Designing a minibinder for carbon monoxide dehydrogenase from Alphaproteobacteria

Target sequence: MELSDEIEIPGKRDDVFAKLIDPEILKECIPGCEELSLTAENEYSAKVLLKIGPIKARFSGSVTLDTTNAPESLTLSGAGEGGIAGFAKGGAEVELIDEGEITTLKYQAKAETGGKIAQLGSRLITSTARKLAKAFFQSFETIMTGNKEA

Starting binder: QPFLSPEEREARAKKAFEAWFKANGLEFTEKVQDKMRAFYKEQGVDPGSLAEFLEEDPDGLDFVREKFLQ

Here is the predicted structure of the unmutated complex.
């Protein structure tokens, strides 16, 4: 599965980057996220309940970030296990373009899937991933707008 | 709610599939029915969960075309 998009996010690039790596913000924005915690610098442990077509499964796993090019870019990689439903592993590259009071976010993500979810087919898997990304950034945009309001 | 047997769950799902196919202008042939049954039996998915997915998610149309109409 491969997915890419470009999104305009309200906020300055430094603020957007800081929120993107904040575990409390991530837990709120990730659809179906039940647990998310830092286990080490730039390492997270997560549990996420996902519905993919007719399959509903709980995934447990980890994510590692590379923040060495902050605030210009961010790389993440991770893997999750959903038991009989299968697994997913992959990563994403995120670029933040400074537009002043707005930040343009470009991302490219790749993932491999196995088990029952892989048998659903790449089209449904990709569509589901796109919906999850859209939901994440809608929640994220709301947080960025709300944080500017007092 | 009464506990439904596997046969009753399949019968309810078949009715739901029939209605969904009609609503989308698709023919619910015996061949398609057999493919769908093979899918949810092989996947271990309750046929009602498949029906719910089709009814609630617009991706259901492309999924049916890809999986069952070829």
């Amino acid at each position: 599965m491969e997915l890419s998009d470009e999104i305009e996010i309200p906020g300055k690039r430094d603020d957007v980057f800081a929120k993107l790596i904040d575990p409390e913000i991530l837990k709120e924005c990730i659809p179906g996220c039940e647990e998310l915690s830092l286990t080490a610098e730039n390492e997270y442990s997560a549990k996420v309940l996902l519905k993919i077509g007719p399959i509903k499964a709980r995934f447990s796993g980890s994510v590692t970030l590379d923040t060495t090019n902050a605030p210009e870019s961010l790389t993440l990689s991770g893997a999750g296990e959903g038991g009989i439903a299968g697994f997913a592993k992959g990563g994403a590259e995120v670029e933040l373009i400074d537009e002043g009071e707005i930040t343009t976010l470009k991302y490219q993500a790749k993932a491999e899937t196995g088990g029952k979810i892989a048998q659903l087919g790449s089209r449904l898997i990709t569509s589901t991933a796109r919906k999850l990304a859209k939901a994440f950034f809608q929640s994220f945009e709301t947080i960025m707008t709300g944080n500017k309001e007092a | 709610q009464p506990f439904l047997s596997p046969e009753e769950r399949e019968a309810r799902a078949k009715k739901a599939f029939e209605a969904w196919f009609k609503a989308n202008g698709l023919e619910f042939t015996e061949k398609v029915q057999d493919k769908m049954r093979a899918f949810y039996k092989e996947q271990g998915v309750d046929p009602g969960s498949l029906a719910e997915f089709l009814e609630e998610d617009p991706d259901g149309l492309d999924f049916v075309r890809e999986k069952f109409l070829q």

All structures and effects on binding here are a computer model's predictions, not measurements.

1. How is binding affected by changing the binder's glutamate 56 to alanine and aspartate 57 to proline? Very negatively, the prediction says. In the starting design, our first baseline, these acids form salt bridges with the target's Lys51 and Lys131, respectively. The variant cannot be placed reliably on the target, plausibly because neither replacement can pair with a lysine.

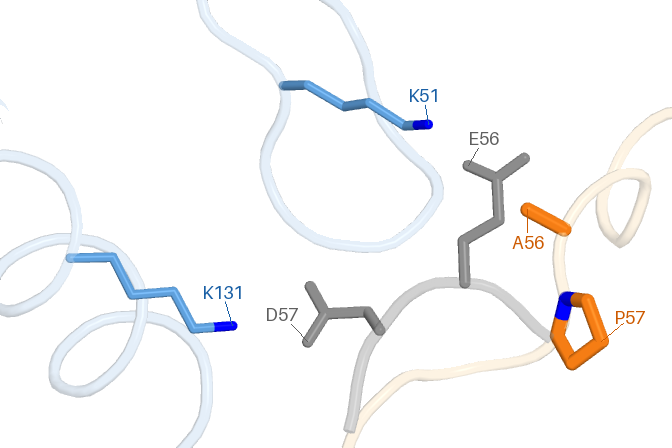
Ala56 and Pro57, laid onto the baseline's pose near Lys51 and Lys131, with old side chains gray, new ones orange and target residues blue. The close-ups each come from a single predicted structure, whose polar contacts are dashed; some don't hold up in repeat predictions, and the text doesn't count them.

2. Would changing arginine 37 to lysine, leucine 50 to phenylalanine and glycine 60 to alanine hurt the binder's grip? Yes, it is predicted to weaken binding. Phe50 rests against the target's Pro54 just as leucine does, and positions 37 and 60 make no lasting contact before or after. The contacts leave this loss unexplained.

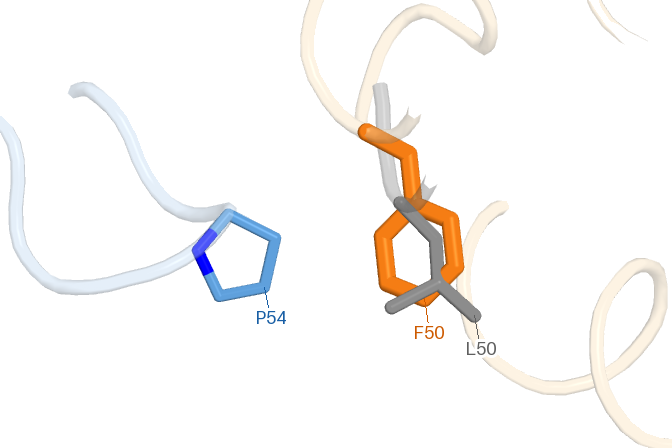
Leucine 50 to phenylalanine, beside the target's Pro54.

3. Does changing glutamine 43 to histidine and aspartate 57 to glutamate make the association less stable? Yes, much less stable in the model. The baseline's Gln43 hydrogen-bonds to the target's Gln119 and, through its backbone, to Lys116. The variant has no dependable pose. Glu57 keeps the charge that suits the target's Lys131, so its extra length or the rigid histidine ring may be at fault.

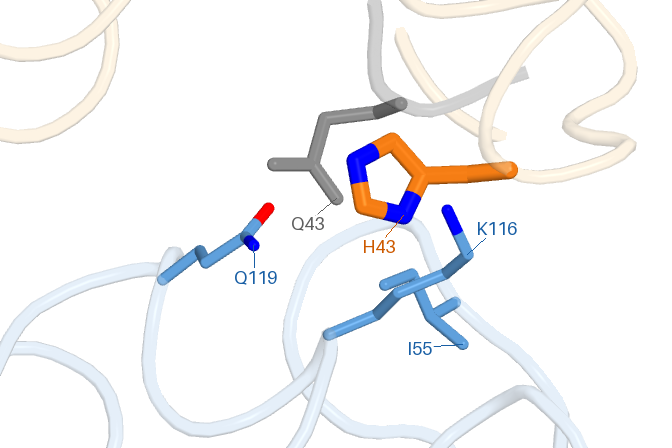
Glutamine 43 to histidine, with the target's Ile55, Lys116 and Gln119.

4. What happens to binding on changing phenylalanine 53 to leucine, phenylalanine 63 to arginine and lysine 67 to glutamine? It is expected to suffer badly. In the baseline, the two rings cover the target's Gly53, Pro54, Leu120 and Leu124, while Lys67 hydrogen-bonds to the backbone of its Gln119. No clear binding position emerges for the variant. Shrinking one ring and swapping the other for a charge probably spoils this nonpolar contact.

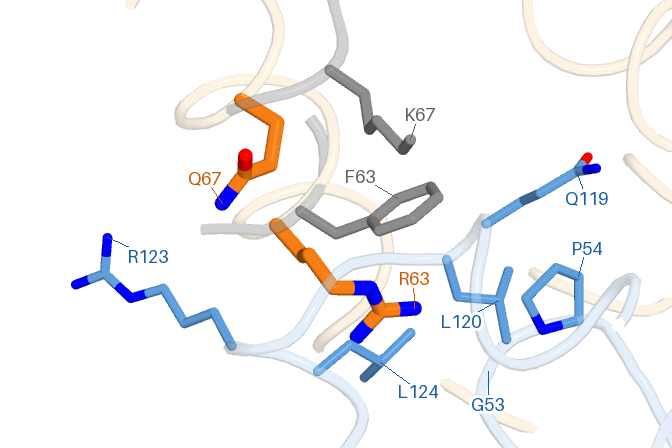
Arg63 and Gln67, laid onto the baseline's pose near the target's Pro54, Gln119, Leu120 and Leu124.

5. Would changing serine 49 to aspartate and glutamate 66 to aspartate loosen the binder's hold? No, it is predicted to improve it. Glu66 only grazes the target's Arg123, whereas the shorter Asp66 forms a salt bridge with it. Position 49 stays peripheral, brushing the target's Pro54 and now Lys56. The new bridge is the likelier cause, though untested alone. Both replacements enter the baseline.

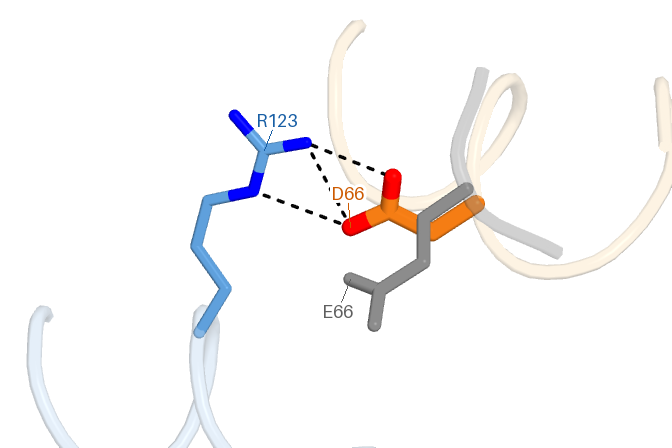
Glutamate 66 to aspartate, beside the target's Arg123.

6. Does changing aspartate 62 to glutamate and phenylalanine 63 to lysine destabilize the complex? Yes, severely, according to the prediction. The baseline's Asp62 pairs with the target's Arg123, and Phe63 lies against its Leu120 and Leu124. The model cannot settle on a pose for the variant. As in round 4, a positive charge seems ill suited to those leucines, though the longer acid may also contribute.

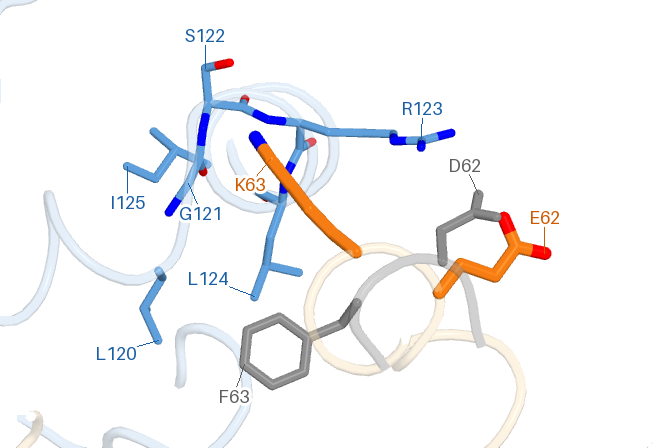
Glu62 and Lys63, laid onto the baseline's pose along the target's Leu120 to Ile125.

7. How does binding respond to changing glutamate 42 to arginine, proline 58 to glutamate and lysine 67 to histidine? Positively, in the model. Glu58 adds a salt bridge to the target's Lys131, where proline has no steady contact. His67 lies against the target's Leu120 and hydrogen-bonds to its backbone, replacing the lysine's bond to the Gln119 backbone. Position 42 remains marginal. Either new interaction could help, and all three replacements are carried forward.

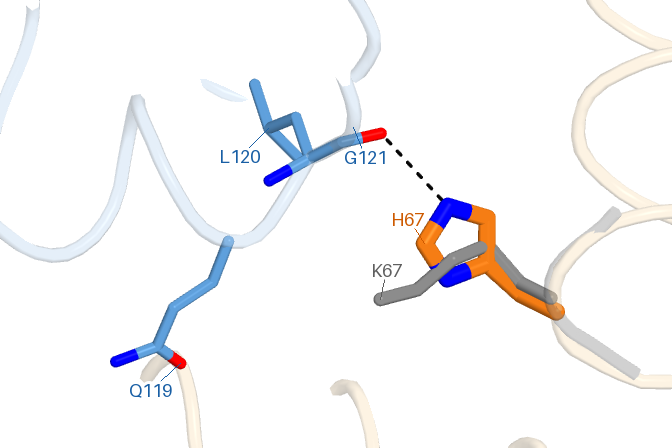
Lysine 67 to histidine, with the target's Gln119, Leu120 and Gly121.

8. Would changing leucine 50 to serine and aspartate 62 to threonine hurt the binder's grip? Yes, computed binding weakens greatly. The baseline's Leu50 sits against the target's Pro54, and Asp62 bridges to its Arg123. The variant's placement is uncertain. Serine offers little nonpolar surface and threonine has no charge, so both contacts are presumably compromised.

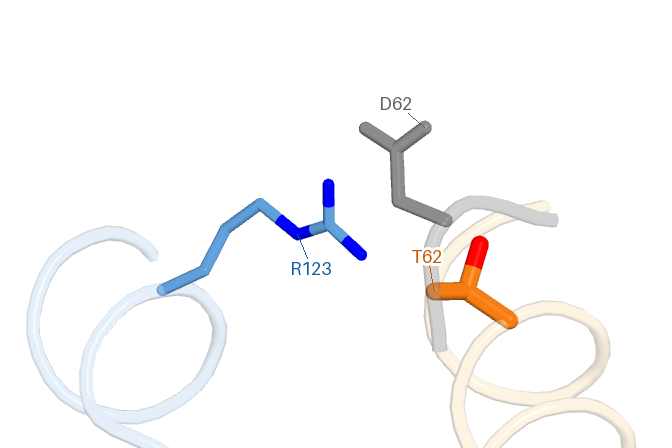
Aspartate 62 to threonine, beside the target's Arg123.

9. Does changing phenylalanine 53 to tyrosine and histidine 67 to tyrosine make the association less stable? Yes, far less stable, as modelled. Tyr67 preserves the histidine's contacts, but Tyr53 keeps only the target's Gly53 and Pro54, losing Leu124. The binder's Phe63 gains contact with Pro54, while its Glu52 loses a salt bridge to Lys51, and its Gln43 and Glu58 stop nestling against Lys116 and Lys131. The added hydroxyl at 53 may fit poorly here and shift the interface.

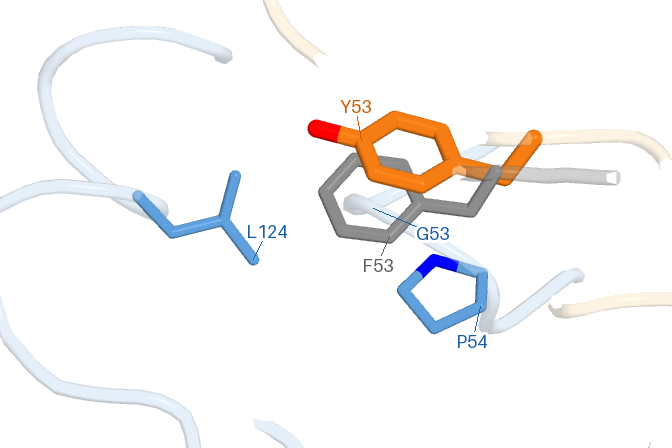
Phenylalanine 53 to tyrosine, with the target's Gly53, Pro54 and Leu124.

10. How is binding affected by changing phenylalanine 39 to leucine and glycine 44 to lysine? Negatively, by prediction. Phe39 reaches the target's Pro54 and Leu120, but the smaller leucine holds neither. Position 44 goes from skimming the target's Lys116 to skimming Ile84. The lost ring contacts probably outweigh two gains, a salt bridge from the binder's Asp49 to Lys56 and contact between its Phe63 and Pro54.

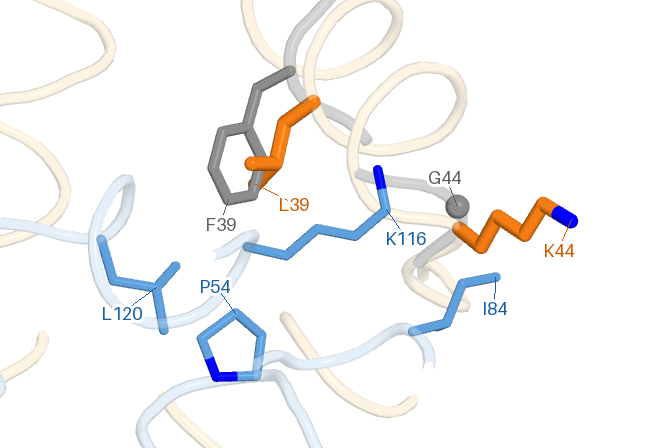
Leu39 and Lys44, with the target's Pro54, Ile84, Lys116 and Leu120.

11. Would changing glutamate 56 to aspartate and aspartate 59 to glutamate weaken the binder's hold? Yes, weaker binding is expected. Asp56 gives up a faint contact with the target's Lys51. Glu59 retains the aspartate's contact with the target's Leu124, hydrogen bond to Ser127 and salt bridge to Lys131, but the neighboring Glu58 loses Lys131. Perhaps the longer side chain crowds its neighbor out.

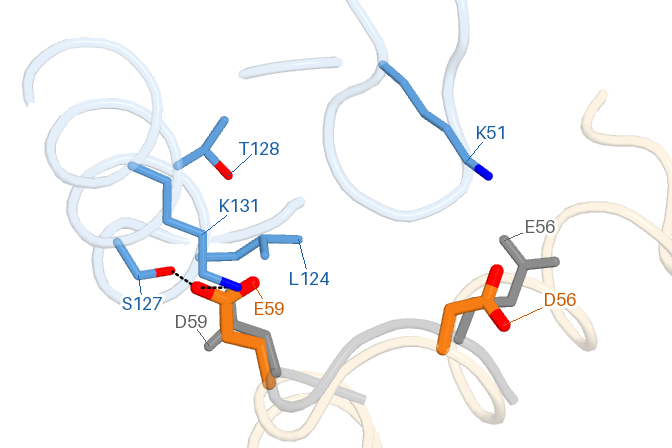
Asp56 and Glu59, with the target's Lys51, Leu124, Ser127, Thr128 and Lys131.

12. Does changing aspartate 57 to tyrosine and histidine 67 to tyrosine destabilize the association? Yes, the predicted loss is large. Tyr57 trades the salt bridge with the target's Lys131 for contact with Leu124, which the binder's Asp59 no longer lies against. Tyr67 keeps its hold on the target's Leu120 and adds a bond to the Gln119 backbone. The missing bridge is a natural suspect, but Tyr67 also appears in round 9 and cannot be cleared.

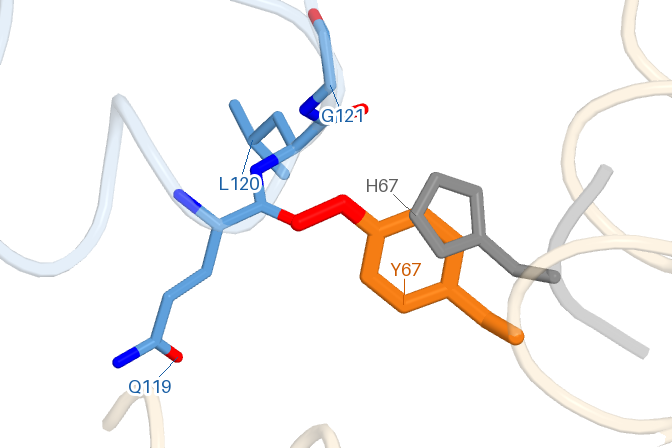
Histidine 67 to tyrosine, with the target's Gln119, Leu120 and Gly121.

13. What happens to binding on changing aspartate 57 to asparagine, glutamate 58 to leucine and phenylalanine 63 to alanine? It falls sharply in the model, which finds no trustworthy pose. The replacements remove two acids that pair with the target's Lys131 and the ring that covers its Leu120 and Leu124. Any of these losses could matter.

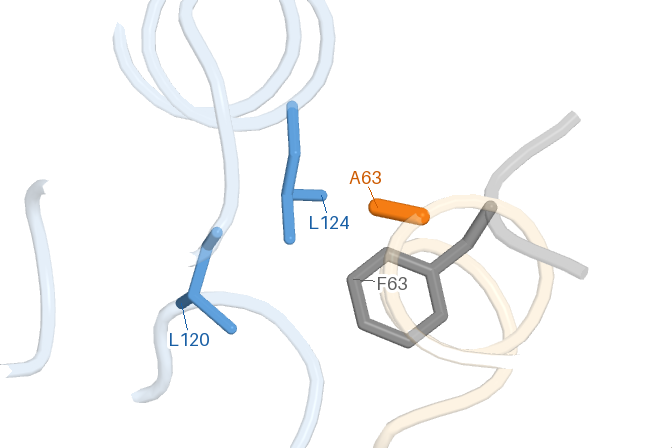
Phenylalanine 63 to alanine, beside the target's Leu120 and Leu124.

14. Would changing aspartate 34 to alanine and glutamine 43 to methionine hurt the binder's grip? No, the prediction is a firmer grip. Position 34 has no steady contact either way. Met43 keeps the backbone hydrogen bond to the target's Lys116 and lies against both Lys116 and Gln119, while the binder's Arg42 takes over hydrogen bonding to Gln119. Methionine's flexible, nonpolar chain probably suits the carbon stems of these target residues. Both replacements join the baseline.

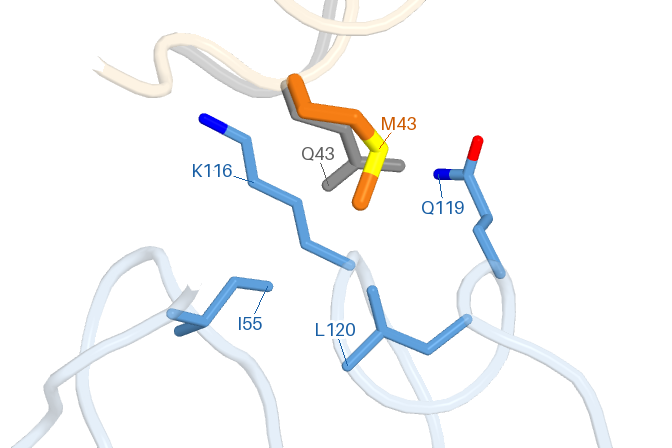
Glutamine 43 to methionine, with the target's Ile55, Lys116, Gln119 and Leu120.

15. Does changing glutamine 33 to phenylalanine and glycine 44 to serine make the association less stable? No, computed stability is about the same. Position 33 stays out of steady contact, and Ser44 turns a glancing touch on the target's Lys116 into a hydrogen bond. Such a bond may gain little over bonding to water. The baseline stands.

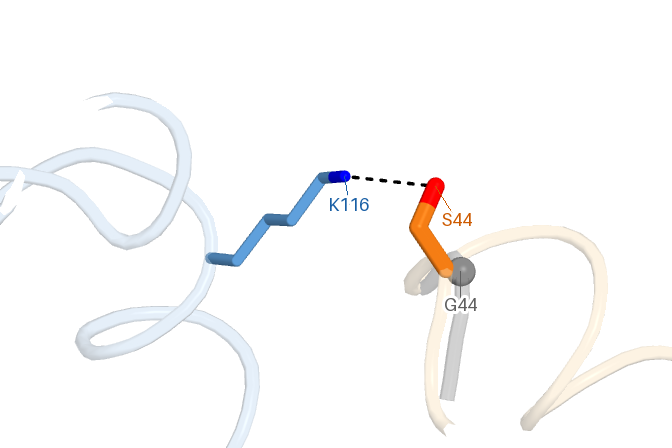
Glycine 44 to serine, beside the target's Lys116.

16. How is binding affected by changing methionine 43 to aspartate and aspartate 49 to leucine? Very negatively, the model suggests. Asp43 keeps the backbone bond to the target's Lys116 but loses methionine's snug fit against Lys116 and Gln119, and the binder's Arg42 lets go of Gln119. Position 49 remains peripheral. Even beside a lysine, position 43 seems to need reach more than negative charge.

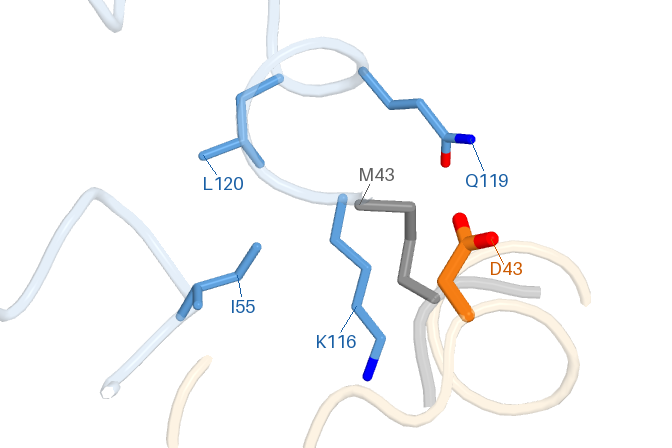
Methionine 43 to aspartate, with the target's Ile55, Lys116, Gln119 and Leu120.

17. Would changing phenylalanine 63 to leucine and aspartate 66 to glutamate loosen the binder's hold? Yes, predicted binding weakens. Leu63 touches the target's Pro54 instead of Leu120 and Leu124, and Glu66 loses the salt bridge to Arg123. The binder's Glu58 also loses its bridge to Lys131. New contacts from the binder's Met43 to Leu120 and Asp49 to Lys56 apparently do not compensate.

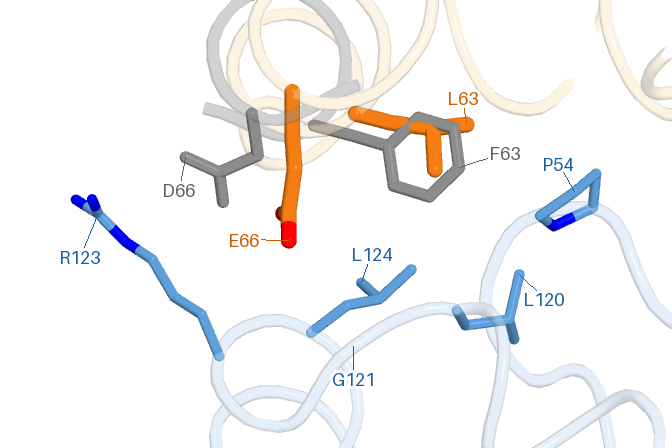
Leu63 and Glu66, with the target's Pro54, Leu120, Gly121, Arg123 and Leu124.

The best design is the baseline from round 14, which combines the replacements of rounds 5, 7 and 14. It is predicted to bind far better than the start, with a confidently modelled interface.

Final binder: QPFLSPEEREARAKKAFEAWFKANGLEFTEKVQAKMRAFYKRMGVDPGDLAEFLEEDEDGLDFVRDHFLQ

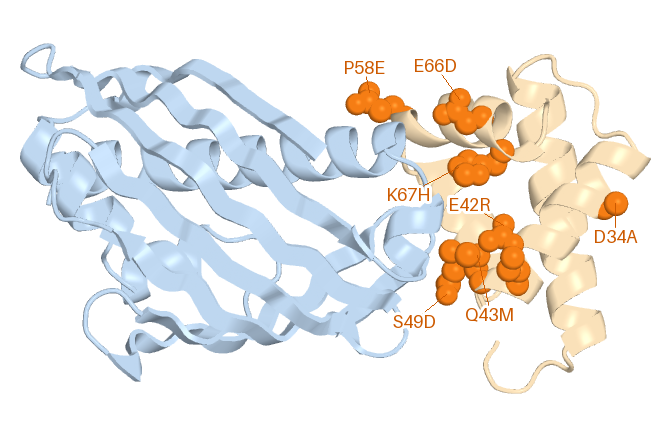
The final complex, with the target pale blue, the binder pale orange and side chains that differ from the start as orange spheres.

What does this target want from a binder? Every round changes several residues, so individual preferences are inferences. The predictions favor a nonpolar center, with the binder's Phe39, Val45, Leu50 and Phe53 around the target's Pro54, Phe53 also reaching Leu124, and Phe63 covering Leu120 and Leu124.

Around that center, they favor acids facing the target's positive charges: Asp57, Glu58 and Asp59 at Lys131, Asp62 and Asp66 at Arg123, and Glu52 and Glu56 at Lys56 and Lys51. Methionine suits binder position 43, against the target's Lys116 and Gln119, with Arg42 bonding to Gln119. Histidine suits position 67, against the target's Leu120.

The predictions argue against shrinking the three interface phenylalanines, placing a positive charge at 63, or using tyrosine at 53 or 67, histidine or aspartate at 43, or serine or phenylalanine at 50. Length appears to matter alongside charge, since the aspartates at 57, 59, 62 and 66 are all favored over glutamate in the combinations tried.